Nanobody substitutions against a Cyanophyceae anti-sigma factor antagonist

The target was an anti-sigma factor antagonist from Cyanophyceae: MITYRKGNSVLIQPKGHLDLEGGMTLKHKLTEVICDRHDLCIVDLTEVEFIDSAGLTALIYGLNLALENGCRLTLHNPHPSVKLVFEITQLDQVFEIVESTQLEQDFSAMPELIFTAVPLVSAA

The starting nanobody, numbered sequentially along its chain, was: QVQLVESGGGLVQAGDSLRLSCAASGRTSRFRDMGWFRQALGKEREFVAVINLNDGSTYYTDSVKGRFTISRDNAKNTVYLQMNSLKPEDTAVYYCARLLNPKLIGNEFLDLLAYWGQGTQVTVSS

Predicted structure:
């Protein structure tokens, strides 16, 4: 799992399976970065091949924590099989899911990642 | 944090009425829907009623239609459940909930996607 930091934004790149073990690892990392007061946390799902209920629970935990801490959480580039899991569970109506290109490169060399679409999740 | 406080439960006889209240506090702007769920002893929690806090639209489970009315007072951050023509089958702990999306009421992750009150007991004797 790779993490990039730029300003108040963080990019997290989990790999492989978001199952019991992969979900616990992701949950720990999300807790660390969200409690470190970032404005934006991006989870790049490009390298995620599988997700089950344990992985979804970890993402929901991260979403709830982000809401409590004023952090925007976005999920990027789910594979079709993972995207289907979000659709079947209707969690695509809860998470901000974005398709993006060159995310790692943009984060390493870029200023602020700005998504101008209407936020699916916002703090008051 | 979101806090929800239910009140108005009690012991009543069949045919009686009760009015439950749920006061919300904390950061709630993202949770645009509030609802009532109930759990009878030994059963799973079930949906009762929901109201959209913005447009006032409502939805009820079939077993309470025509008897229960959900309403809101946005100035007080409070929703109400008026329960008329109560039956022994309505006996349960009633929970207030604040929901991210009412389309998720049947979702297996609902408990993680909602904020819950502590519950208030309603007992209807025959």
């Amino acid at each position: 799992m790779i993490t990039y930091r730029k300003g108040n934004s963080v990019l997290i790149q989990p790999k492989g399976h978001l199952d019991l073990e992969g979900g616990m690892t992701l949950k720990h990392k999300l807790t660390e970065v969200i409690c470190d007061r970032h404005d934006l946390c991006i989870v790049d799902l490009t390298e995620v091949e599988f997700i089950d209920s344990a992985g979804l629970t970890a993402l929901i935990y991260g979403l709830n924590l982000a809401l409590e801490n004023g952090c925007r959480l976005t999920l990027h580039n789910p594979h079709p099989s993972v995207k289907l899991v979000f659709e079947i569970t209707q969690l695509d109506q809860v998470f901000e899911i974005v398709e993006s290109t060159q995310l790692e490169q943009d984060f390493s060399a870029m200023p602020e990642l700005i998504f101008t679409a209407v936020p699916l999740v916002s703090a008051a | 944090q979101v806090q929800l406080v239910e009140s108005g439960g009690g012991l009543v006889q069949a045919g009686d009425s009760l009015r439950l209240s749920c006061a919300a506090s904390g950061r709630t702007s993202r949770f645009r829907d509030m609802g009532w769920f109930r759990q009878a002893l030994g059963k799973e929690r079930e949906f009762v009623a929901v109201i959209n806090l913005n447009d006032g639209s409502t939805y009820y489970t079939d077993s309470v239609k025509g008897r229960f009315t959900i309403s809101r007072d946005n100035a007080k951050n409070t929703v109400y459940l008026q329960m008329n023509s109560l039956k022994p089958e309505d006996t349960a702990v009633y929970y207030c909930a604040r929901l991210l999306n009412p389309k998720l009421i049947g979702n297996e992750f609902l408990d993680l996607l909602a904020y819950w009150g502590q519950g208030t007991q309603v007992t209807v004797s025959s």

Nothing here was measured; all structures were predicted, and every outcome was inferred from them.

The first mutant was L104->I + L112->Y, both in the binder's CDR3. L104 had rested against target Q90 and V94, and the L112 backbone had hydrogen-bonded to target N64. The mutant scored below the start, which remained the working design. It could not be placed reliably on the target, so its contacts offered no explanation.

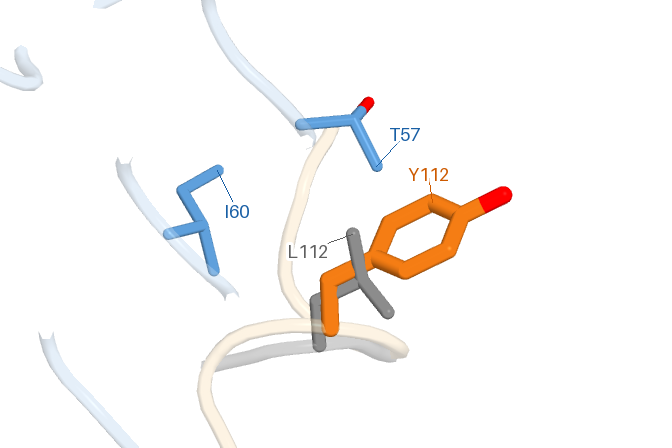
Binder L112->Y is shown with target T57 and I60, with the old side chain gray, the new one orange and target residues blue. Only one of the repeated predictions is pictured each time, with dashes for its possible hydrogen bonds; the text follows the consensus of the predictions, so the two can differ.

R30->Q + L104->Y changed a CDR1 arginine lying against target L67 and the leucine beside target Q90 and V94. Computed binding went down. No dependable binding mode emerged; tyrosine may have been too bulky, or the arginine may have been missed.

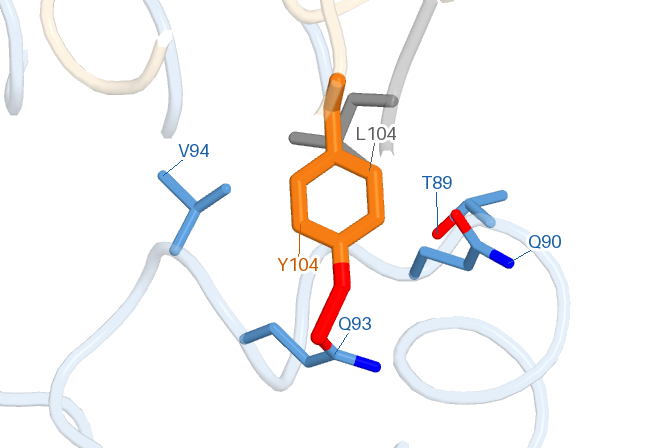
Binder L104->Y is shown with target T89, Q90, Q93 and V94.

In R27->K + L113->G, the CDR1 arginine had no stable partner, while the CDR3 leucine had touched target I60, L91 and V94. This mutant ranked worse, and its placement was uncertain. Glycine probably left that hydrophobic patch uncovered.

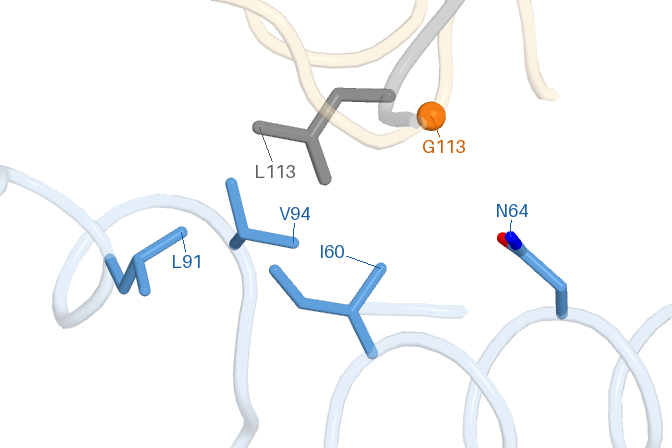
Binder L113->G is overlaid on the earlier pose beside target I60, N64, L91 and V94.

R27->P + L104->N replaced the same free arginine and the leucine against target Q90 and V94. The pair was predicted to diminish binding and gave no trustworthy pose. Polar asparagine may have suited the target's valine poorly, or proline may have distorted CDR1.

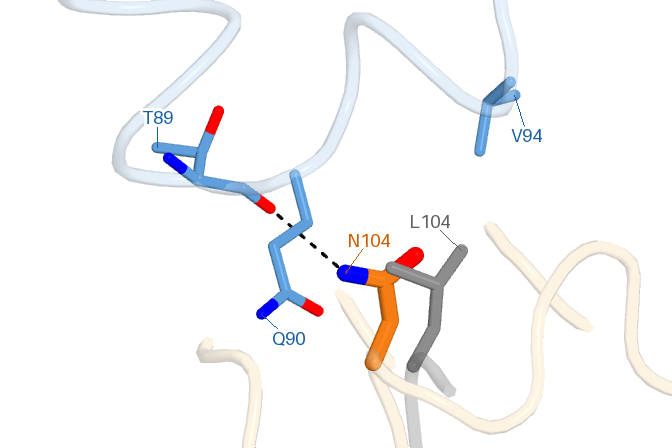
Binder L104->N appears with target T89, Q90 and V94.

S29->D + N107->L altered a CDR1 serine without lasting contacts and a CDR3 asparagine hydrogen-bonded to the backbone of target T89. It scored below the working design. The new contacts were unresolved, but a leucine side chain cannot form that bond, which was a plausible cost.

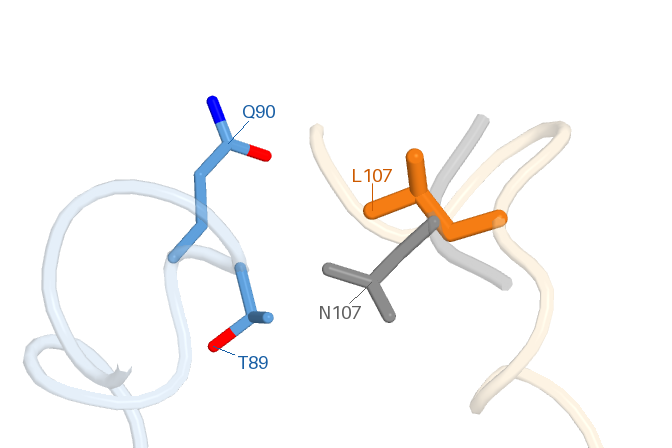
Binder N107->L is overlaid on the earlier pose beside target T89 and Q90.

Before R30->P + L113->V, the arginine had met target L67 and the leucine target I60, L91 and V94. Computed binding fell, with no settled pose. The shorter valine may have failed to reach the patch, although proline could also have reshaped CDR1.

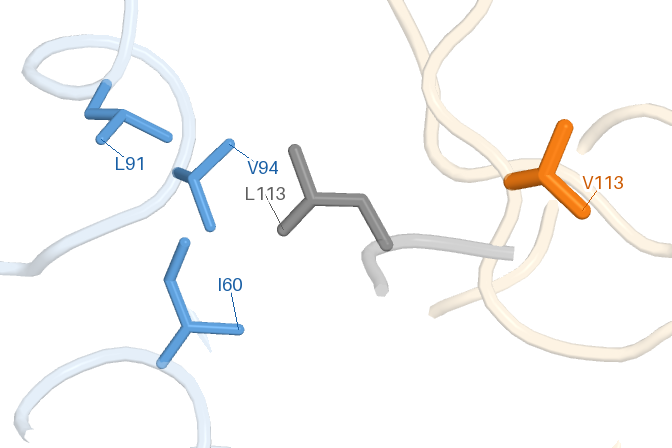
Binder L113->V is set on the earlier pose with target I60, L91 and V94.

L112->I + L113->F changed adjacent leucines, one bonded through its backbone to target N64 and the other covering target I60, L91 and V94. The mutant ranked worse and had no reliable placement. Both replacements were hydrophobic, which suggested that shape mattered here too.

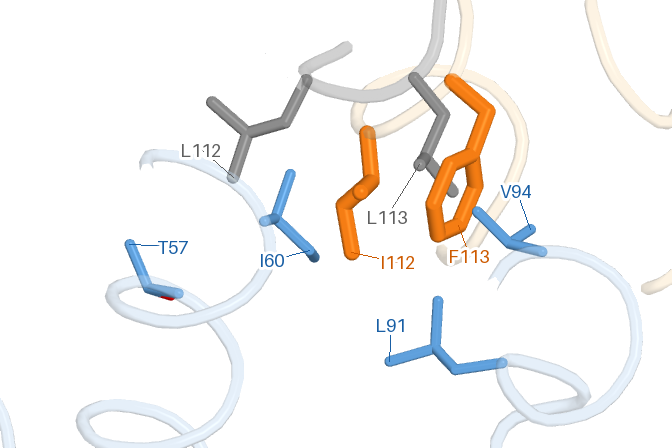
Binder L112->I + L113->F is set on the earlier pose with target T57, I60, L91 and V94.

R27->P + F109->H replaced the unengaged arginine and a CDR3 phenylalanine nestled among target S53, L56, I60, T89 and L91. It was predicted to diminish binding, and its pose was unclear. The smaller, more polar histidine likely fitted this largely nonpolar site poorly, though the proline was not tested alone.

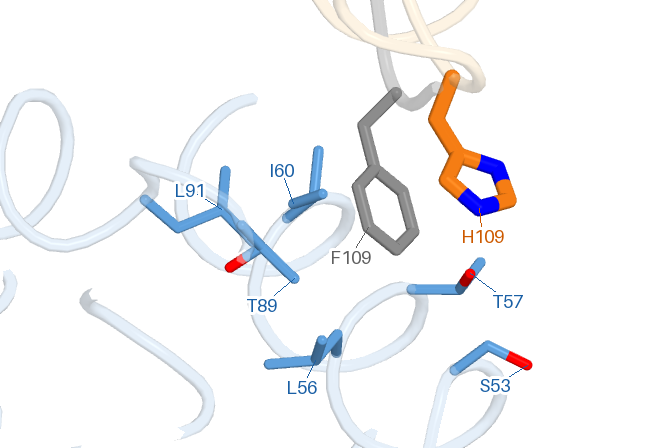
Binder F109->H is overlaid on the earlier pose beside target S53, L56, T57, I60, T89 and L91.

R30->G + L112->P removed the arginine against target L67 and the leucine whose backbone bonded to target N64. The result scored below the working design, without a dependable pose. Proline restricts the backbone and lacks an amide hydrogen, so it may have upset the CDR3 conformation.

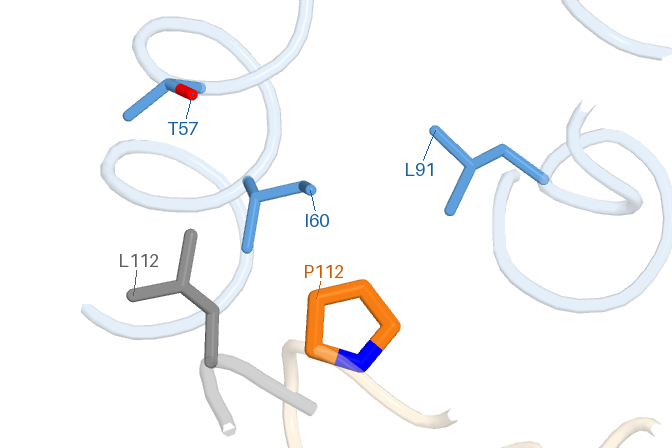
Binder L112->P is set on the earlier pose with target T57, I60 and L91.

In L113->K + Y115->T, the leucine had covered target I60, L91 and V94, while the CDR3 tyrosine had only grazed target E68. Computed binding went down. No contacts could be assigned with confidence, but placing a charge on the hydrophobic patch was a likely penalty.

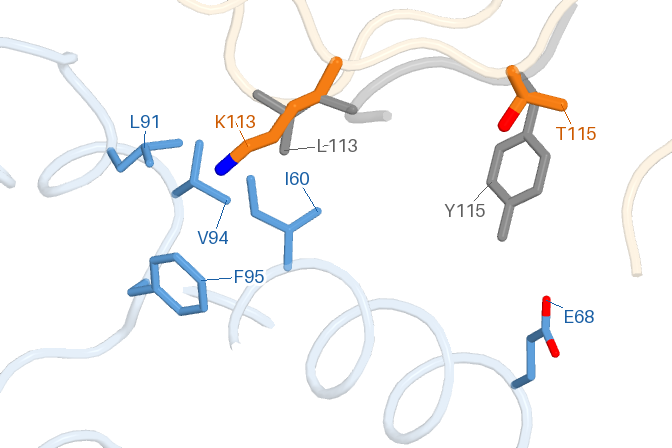
Binder L113->K + Y115->T is overlaid on the earlier pose beside target I60, E68, L91, V94 and F95.

K103->A + L104->V shortened two CDR3 residues, a lysine that had brushed target Q90 and Q93 and the leucine against target Q90 and V94. The mutant ranked better and became the working design. A103 settled against target Q93, while V104 only skimmed target V94. In CDR1, R27 gained contact with target N69, and F31 with target L67. The smaller side chains may together have let the binder seat more closely.

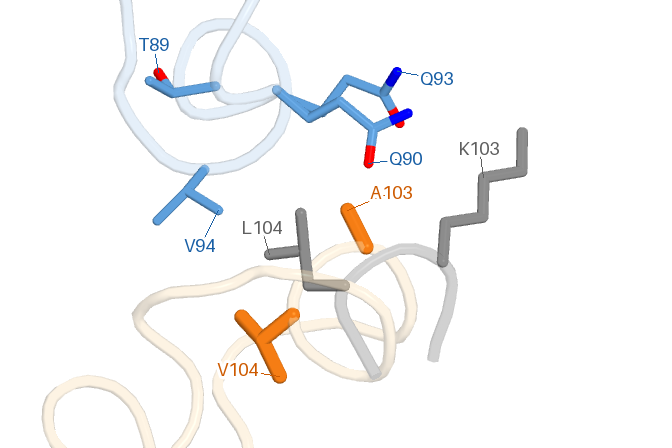
Binder K103->A + L104->V is shown with target T89, Q90, Q93 and V94.

On that background, L100->V + L113->K replaced CDR3 leucines, the former touching target L67 and the latter target I60 and V94. It scored far below the working design and could not be placed reliably. Lysine on a nonpolar surface was again suspect, though shortening residue 100 may have contributed.

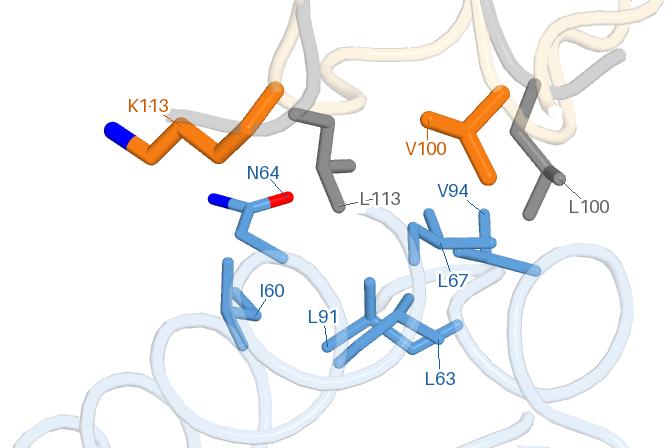
Binder L100->V + L113->K is set on the earlier pose with target I60, L63, N64, L67, L91 and V94.

T28->W + F109->Y changed a CDR1 threonine with no regular partner and the phenylalanine against target L56, I60, T89 and L91. Computed binding stayed about level, and neither substitution was kept. W28 found no stable contact, while Y109 met the same four residues, suggesting that the site tolerated a hydroxyl on the ring.

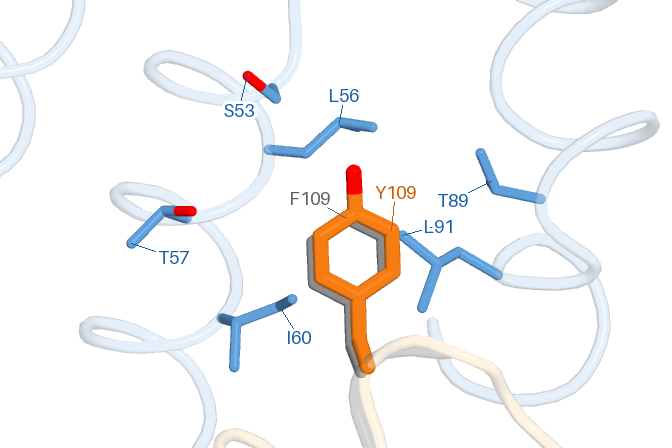
Binder F109->Y appears with target S53, L56, T57, I60, T89 and L91.

For R30->H + L100->G, the working design's arginine had lain against target G70 and hydrogen-bonded to its backbone, and the leucine had touched target L67. The mutant ranked far worse, with no credible pose. Glycine probably gave up packing and loosened CDR3, though the histidine's share was unknown.

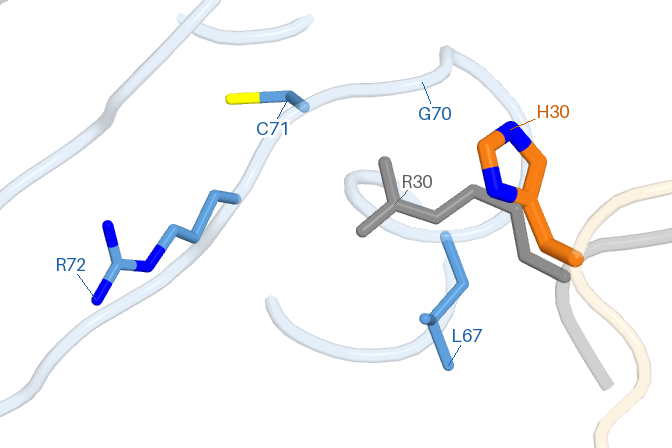
Binder R30->H is overlaid on the earlier pose beside target L67, G70, C71 and R72.

R30->G + L100->H replaced the same two residues, partners of target G70 and L67 respectively. It was predicted to boost binding and became the working design. H100 kept the contact with target L67, which G30 only brushed. Binder F31 gained target N64, while binder R27 lost its packing against target N69. The arginine's bond thus seemed dispensable, and a sizeable side chain at 100 more important, but neither substitution was isolated.

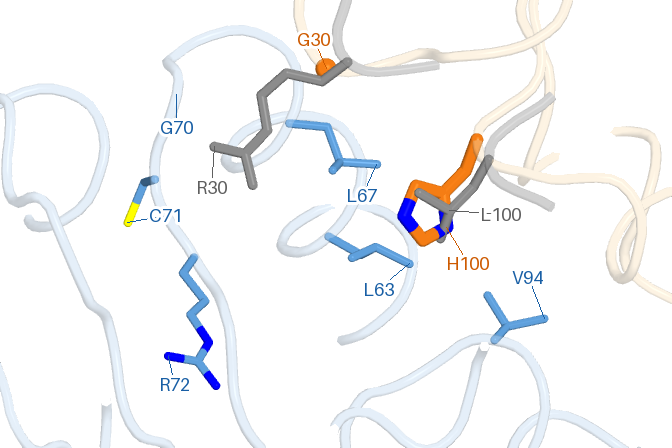
Binder R30->G + L100->H is shown with target L63, L67, G70, C71, R72 and V94.

E108->Y + L113->F exchanged a CDR3 glutamate lightly touching target T89 and the leucine against target I60 and V94. Computed binding went down sharply, and the pose was unresolved. Phenylalanine at 113 had now featured in two setbacks and may have been too large for the site.

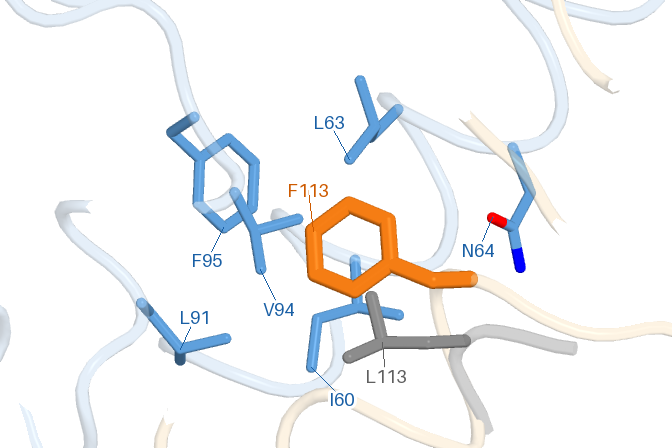
Binder L113->F is set on the earlier pose with target I60, L63, N64, L91, V94 and F95.

L99->F + E108->R changed a CDR3 leucine without persistent target contact and the glutamate grazing target T89. This mutant scored far above the working design and replaced it. F99 still had no steady partner, and R108 only skimmed target I88 and T89, so their contacts did not explain the gain. Elsewhere, the binder's Q1 backbone bonded to target E68, its F31 packed against E68 while its Y115 stopped doing so, and its H100 bonded to the backbone of target V94. Altered loop support or charge may have been responsible.

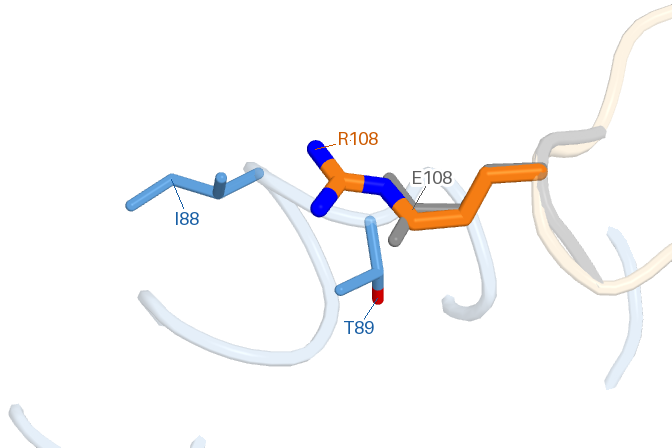
Binder E108->R appears with target I88 and T89.

The best design overall carried R30->G + L99->F + L100->H + K103->A + L104->V + E108->R and ranked far better than the start, with a confidently predicted interface: QVQLVESGGGLVQAGDSLRLSCAASGRTSGFRDMGWFRQALGKEREFVAVINLNDGSTYYTDSVKGRFTISRDNAKNTVYLQMNSLKPEDTAVYYCARFHNPAVIGNRFLDLLAYWGQGTQVTVSS

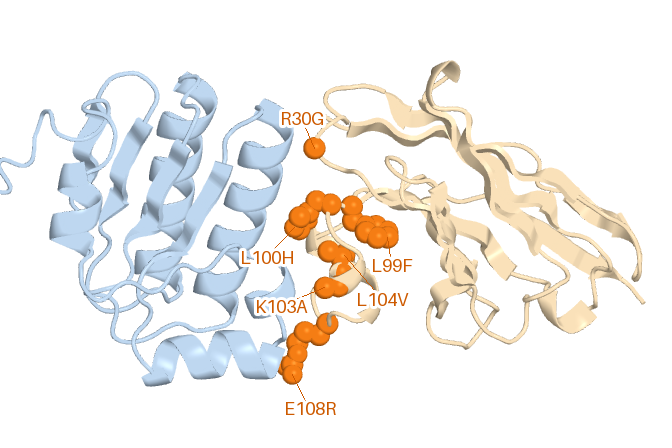
The final complex is shown with the target pale blue, the binder pale orange and side chains that differ from the start as orange spheres.

The predictions favored a binder that covered the target's hydrophobic helical surface with CDR3. That meant phenylalanine or tyrosine at 109 against target L56, I60, T89 and L91, leucine at 113 against target I60 and V94, and leucine at 112 against target T57, its backbone bonded to target N64. Binder H100 lay against target L63 and L67, and binder F31 against target N64, L67 and E68. Hydrogen bonds surrounded this core: binder H100, N101 and N107 reached the backbones of target V94, Q93 and T89 respectively, binder Q1 and Y115 reached target E68, and binder R27 reached target N69.

Small residues at binder 103 and 104 were favored as a pair, as were G30 with H100 and F99 with R108. The predictions disfavored mutants that shrank, enlarged or charged L113, replaced L112, shortened residue 100, or carried leucine at 107, histidine at 109, or isoleucine, tyrosine or asparagine at 104. Because every mutant held two substitutions, these preferences for single positions remained inferences.